The surface that the binder covers lies toward the C-terminal end of a helix-turn-helix domain protein from the Leptolyngbya group. It is made of helices and neighbouring loops, with exposed nonpolar side chains bordered by charged ones. The binder is a helical minibinder of 69 residues.

Target sequence: MAYPMNLPVSASTFAEWLHFQRHKKGIRQKELAKALNISHKTVSAWETGYSIPKLNPEQTKILCEMLECSFEELAEAFAQSQAIERVAS

Starting binder sequence: SPEEEARIEARVRRILKRAEEFIKKASGEPREMAEKSVKLLRYYAKRRQWRAPIFLLDILESYPDAAEQ

Backbone model:
Amino acid sequence: MAYPMNLPVSASTFAEWLHFQRHKKGIRQKELAKALNISHKTVSAWETGYSIPKLNPEQTKILCEMLECSFEELAEAFAQSQAIERVAS
Amino acid sequence: SPEEEARIEARVRRILKRAEEFIKKASGEPREMAEKSVKLLRYYAKRRQWRAPIFLLDILESYPDAAEQ
């Protein structure tokens, strides 16, 4: 209960949620990028809303471990975004 | 749009069937991740909260081969 239920009220997108979670844990974007084996630019694009993350299982596991969140919390962060209109585009 | 939702629903059904077959043959962490993904996909799809299903479908589609598990 504690982690998905404590999302900030203003976190209306996954980008905002990710930014908040990363900062909360004191993780730099560069550190997250290295752990996921992706570019720093890709992490920045996720956090600014330029792109939606497409994660494989290993990357998903690493992300959850670094942010100290459950897989369920991560899925809920996506559920609270407006991703459905991007499926239409 | 109703057409977009129908496409997502069809994709969900197709991927769930495939994922159940993968889970039968998988073990360890890949099986566990797939099981969690299926459970969540069913939950969000049933509630018509399609934002999380899209994310979960990407994960499940990345498991095309039990040998990788």
């Amino acid at each position: 209960m504690a982690y998905p239920m404590n999302l900030p009220v203003s976190a209306s997108t996954f980008a905002e949620w990710l930014h908040f979670q990363r900062h909360k844990k004191g993780i730099r974007q560069k550190e997250l990028a290295k752990a996921l084996n992706i570019s720093h630019k890709t992490v920045s694009a996720w956090e600014t809303g330029y792109s939606i993350p497409k994660l494989n299982p290993e990357q998903t596991k690493i992300l959850c471990e670094m942010l100290e969140c459950s897989f369920e919390e991560l899925a809920e962060a996506f559920a609270q975004s407006q991703a459905i209109e991007r499926v239409a585009s | 749009s109703p057409e977009e939702e129908a496409r997502i629903e069809a994709r969900v059904r197709r991927i769930l069937k495939r994922a159940e077959e993968f889970i039968k043959k998988a073990s360890g962490e890949p099986r566990e991740m797939a099981e969690k993904s299926v459970k969540l996909l069913r939950y969000y799809a049933k509630r018509r909260q399609w934002r999380a299903p899209i994310f979960l479908l990407d994960i499940l589609e990345s498991y095309p081969d039990a040998a990788e598990q």

All structures and binding effects here are computed, so experiments might show something different. Each candidate makes one replacement in the best design so far and is compared with it.

The first candidate is F55N, in the binder's third helix, where the phenylalanine lies against target F71, L74, A75 and F78. Predicted affinity falls sharply. The model finds no reliable bound arrangement, probably because a small, polar amide cannot cover this nonpolar patch as the ring does.

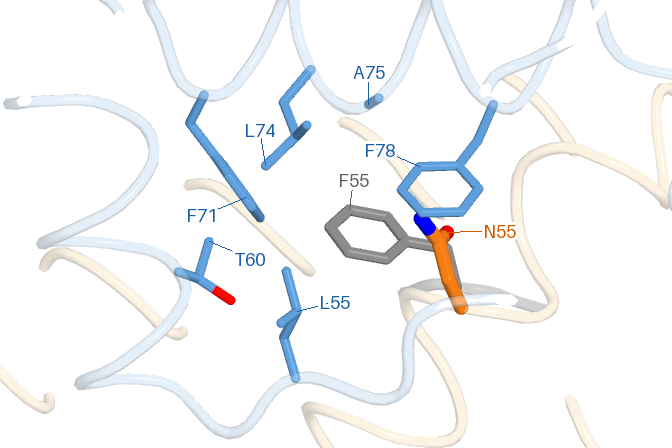
F55N is laid onto the earlier design's pose near target F71, L74, A75 and F78, with the old side chain gray, the new one orange and target residues blue. These views use one predicted model apiece and draw its polar contacts as dashes; the discussion ignores those that don't recur across predictions.

In the second helix, E29K replaces a glutamate that forms a salt bridge with target K61. This candidate is much less likely to bind, by the model, and cannot be placed with confidence. Reversing the charge presumably turns an attraction into a repulsion.

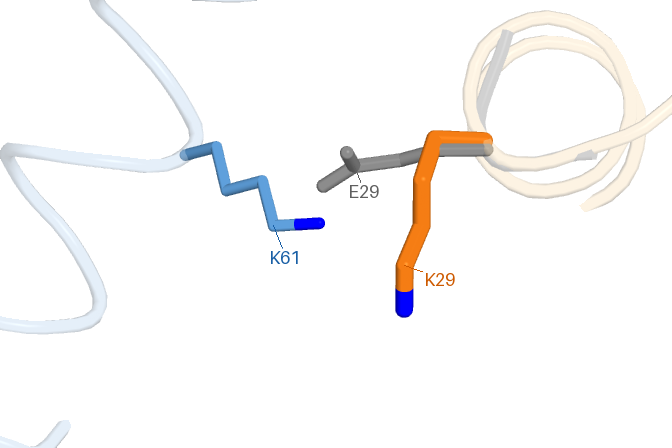
E29K is shown with target K61.

S37L, in the same helix, changes a serine that touches target F71. Predicted affinity is far lower, and the binding geometry becomes uncertain. Leucine might seem a natural partner for an aromatic ring, but there may be room here for only a small side chain.

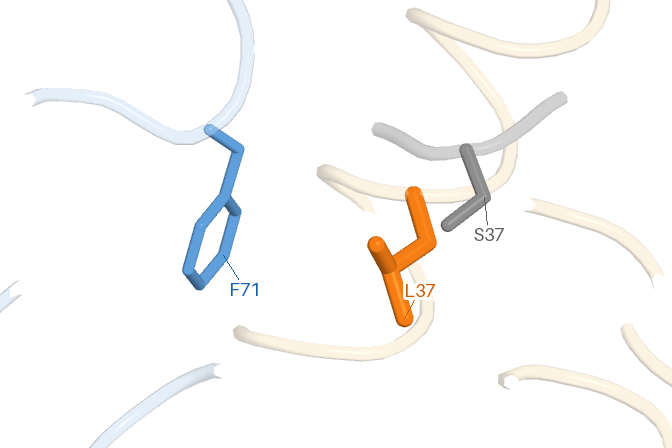
S37L is shown with target F71.

Farther along that helix, Y44M replaces a tyrosine that rests on target A75 and A79 and hydrogen-bonds to E76. The result is expected to be a much weaker binder. No dependable pose emerges. Methionine lacks both the flat ring and the hydroxyl, and either loss could matter.

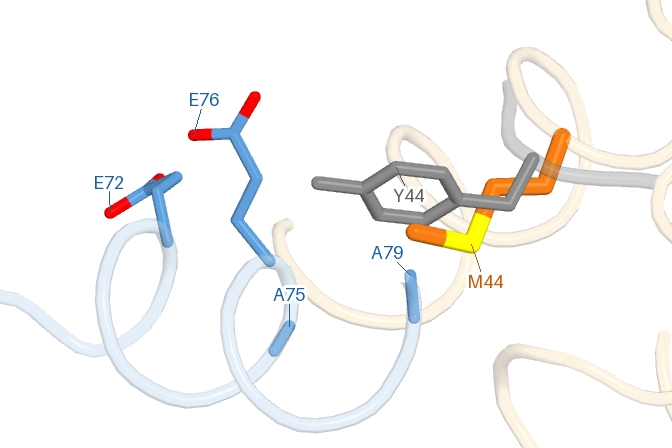
Y44M is shown with target A75, E76 and A79.

R51Q sits early in the third helix, where the arginine contacts target A79, S81, Q82 and A83. Predicted affinity rises greatly. The glutamine lies against target F78 and S81, and the binder's F55 gains a contact with target L55. A shorter, neutral side chain may let this helix settle closer, and it removes a positive charge from the neighbourhood of target R86. R51Q is carried forward.

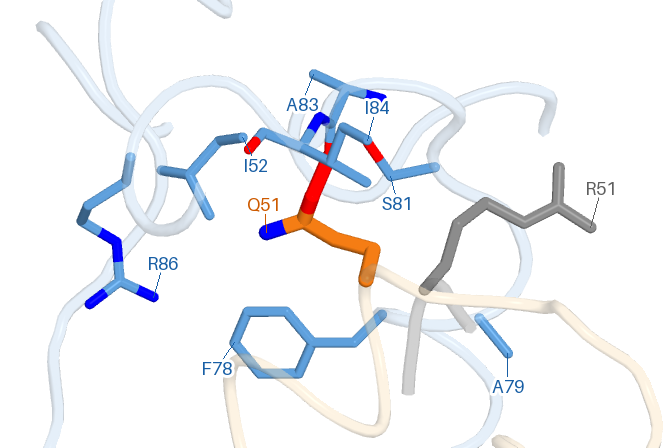
R51Q is shown with target F78, A79, S81, A83 and R86.

Y44F removes only the hydroxyl from the binder tyrosine that meets target A75, E76 and A79. Predicted affinity drops steeply. The ring still touches these residues, but the hydrogen bond to E76 is gone, as is a distant contact between binder E4 and target A88. Since phenylalanine and methionine both fare badly, the hydroxyl is probably an essential part of what tyrosine offers.

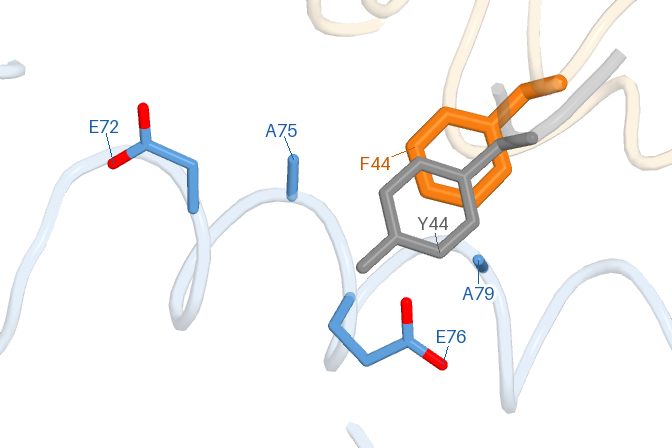
Y44F is shown with target A75, E76 and A79.

Next comes F55L, at a binder ring that now contacts target L55, T60, F71, L74, A75 and F78. The model rates this candidate far less likely to bind. Leucine no longer reaches T60 or F71, and binder E4, Q49 and Q51 also lose contacts. New ones from binder I8 and R11 to the target's tail evidently do not compensate. Nonpolar character alone seems insufficient without the ring's breadth.

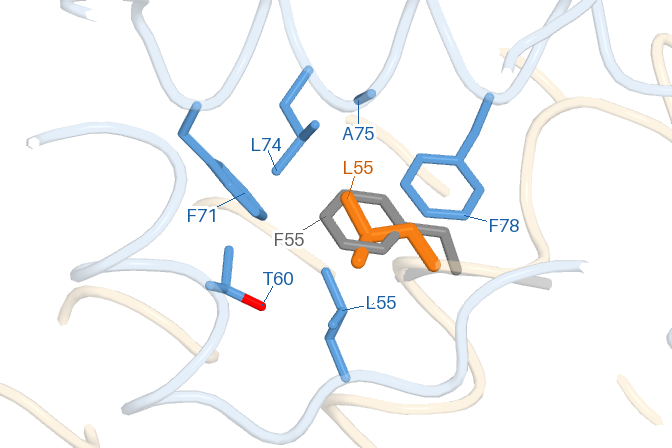
F55L is shown with target L55, T60, F71, L74, A75 and F78.

Y63L, in the loop after the third helix, replaces a tyrosine lying against target P57. Predicted affinity is much lower, with no trustworthy placement of the binder. Aromatic faces stack well on proline rings, an interaction that branched leucine would imitate poorly.

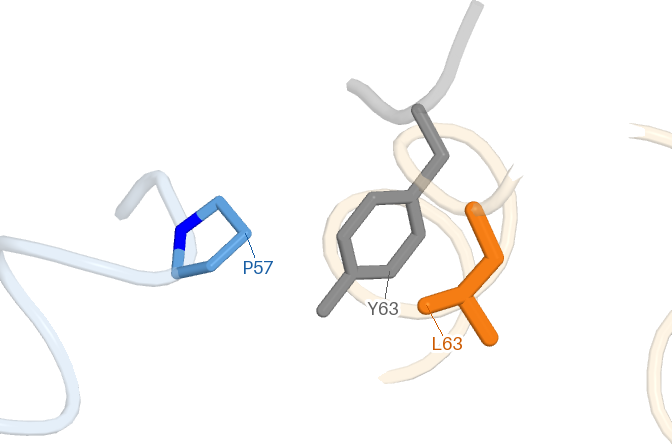
Y63L is shown with target P57.

In the loop between the second and third helices, Q49K changes a glutamine that touches target A79. This candidate is expected to be a stronger binder. Lysine keeps that contact, while binder E4 loses its contact with target A88, so the contacts do not explain the gain. Longer-range attraction to acidic target residues such as E76 is one possibility. Q49K joins R51Q in the best design so far.

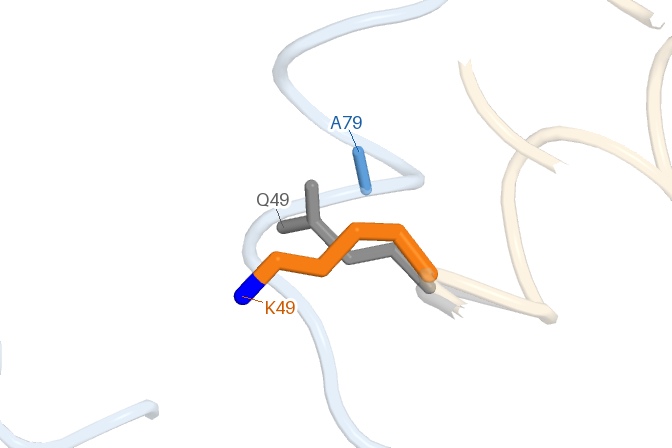
Q49K is shown with target A79.

E29Y puts an aromatic side chain in place of the binder glutamate paired with target K61. Predicted affinity falls. Tyrosine lies against K61 but cannot form the salt bridge. Elsewhere, binder M33 reaches target T60 and binder K36 pairs with target E72, while binder F55 loses touch with target L55. Taken with E29K, this suggests that a negative charge serves best here, a neutral residue less well and a positive one worst.

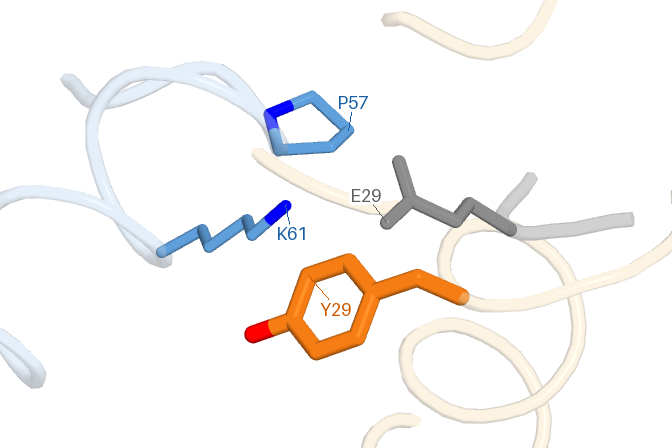
E29Y is shown with target P57 and K61.

K36R exchanges one basic residue for another in the second helix, where the lysine leans on target F71. Predicted affinity is essentially unchanged. Arginine keeps the contact and adds a salt bridge to target E72. An exposed ion pair may gain little over the interactions with water that it displaces. The lysine stays.

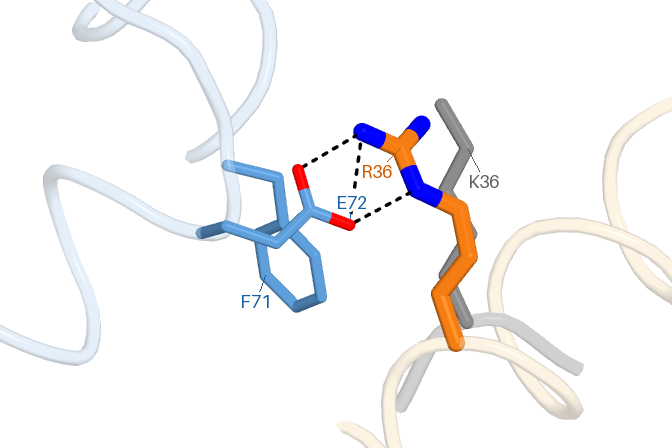
K36R is shown with target F71 and E72.

Y63L is tried again, now alongside Q49K, removing the binder ring that lies on target P57. Once more, the candidate is expected to be a far weaker binder. This time leucine is modelled touching P57, which suggests that mere contact is no substitute for an aromatic face.

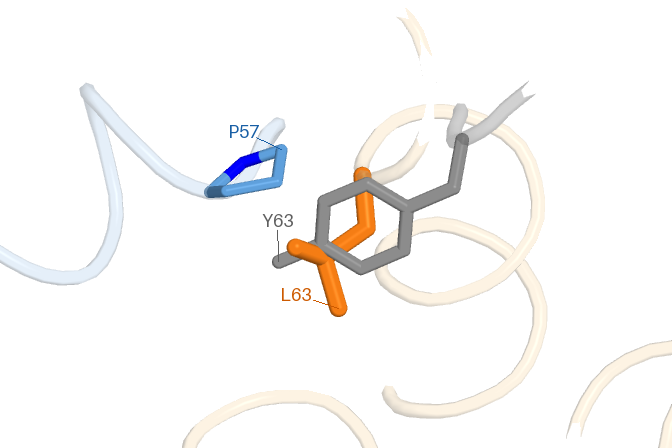
Y63L is shown beside target P57.

D65R reverses a charge in the same binder loop, at an aspartate with no persistent target contact. By the model, binding is about as likely as before. Arginine finds no steady partner either, so the charge probably lies too far away to matter. The replacement is not kept.

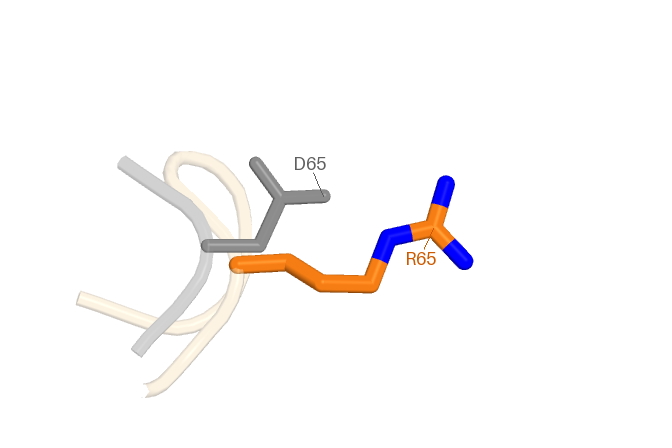
D65R is shown, with no target residue close enough to be drawn.

P53V replaces a third-helix proline that makes no regular contact with the target. Predicted affinity is higher. Valine also stays clear of the target, but the nearby binder Q51 gains a hydrogen bond to target S81. Removing proline's backbone constraint may let the start of the helix adjust and position Q51 better. P53V is carried forward with R51Q and Q49K.

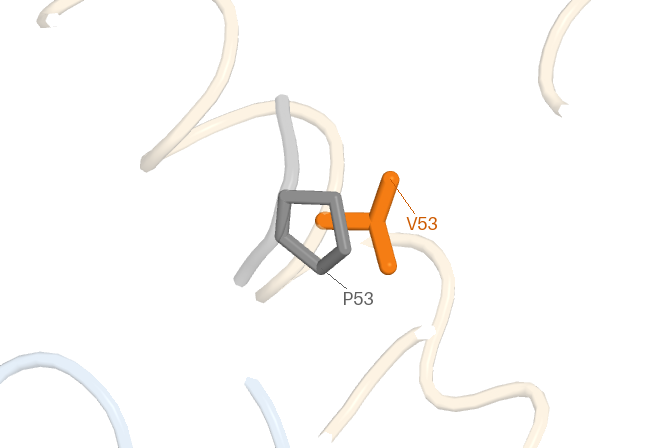
P53V is shown, with no target residue near enough to appear.

In the second helix, K39L changes a lysine that has no lasting target contact. Predicted affinity holds about level. Leucine forms none either, so this position seems to contribute little to the interface, and the lysine is retained.

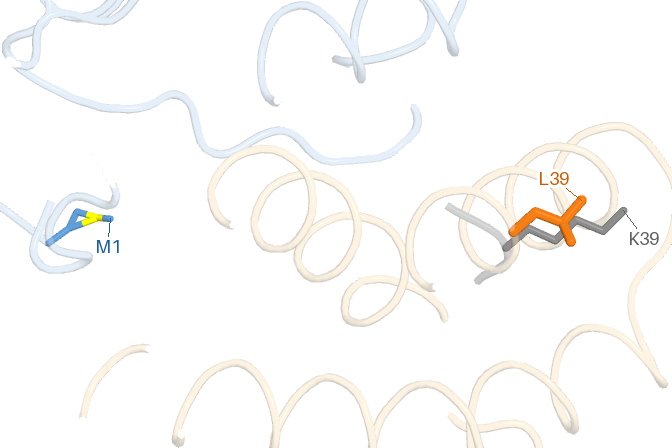
K39L is shown with target M1.

F55L is tested on the design that now includes P53V, where the binder's ring still spans target L55, T60, F71, L74, A75 and F78. Predicted affinity is lower, though by less than in the earlier test. Leucine keeps L55, A75 and F78 but loses the rest, and binder M33 shifts from target P57 to F71. Again, the smaller side chain appears to underfill the patch.

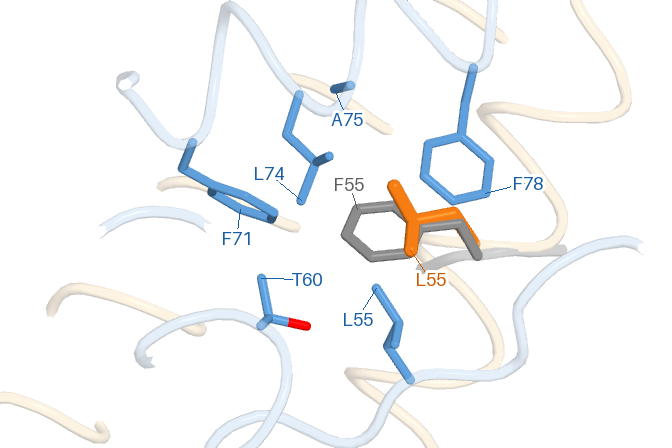
F55L is shown among target L55, T60, F71, L74, A75 and F78.

The best design overall carries Q49K, R51Q and P53V. Its predicted affinity is far higher than that of the starting design, and its interface is modelled with confidence.

Final binder sequence: SPEEEARIEARVRRILKRAEEFIKKASGEPREMAEKSVKLLRYYAKRRKWQAVIFLLDILESYPDAAEQ

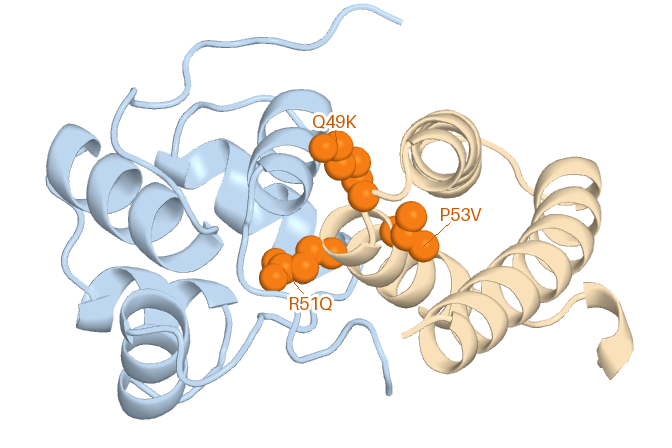
The whole final complex is shown with the target pale blue, the binder pale orange and the side chains that differ from the start as orange spheres.

For this target, the predictions favor a nonpolar centre ringed by matched polar partners. Binder position 55 wants a broad aromatic ring over target F71, L74, A75 and F78. Binder L40, A52, L56 and I59 surround it, though their roles are untested. Position 63 prefers tyrosine against target P57, position 44 a tyrosine whose hydroxyl reaches target E76, and position 29 an acid facing target K61. Near target F78 and S81, the model favors glutamine over arginine at binder position 51, with lysine at 49 and valine rather than proline at 53.

The changes to avoid, by the same predictions, are giving up the rings at binder positions 55 and 63, losing the hydroxyl at 44, removing or reversing the charge at 29, and adding bulk at 37. The replacements tried at 36, 39 and 65 make little predicted difference, even where one adds a salt bridge.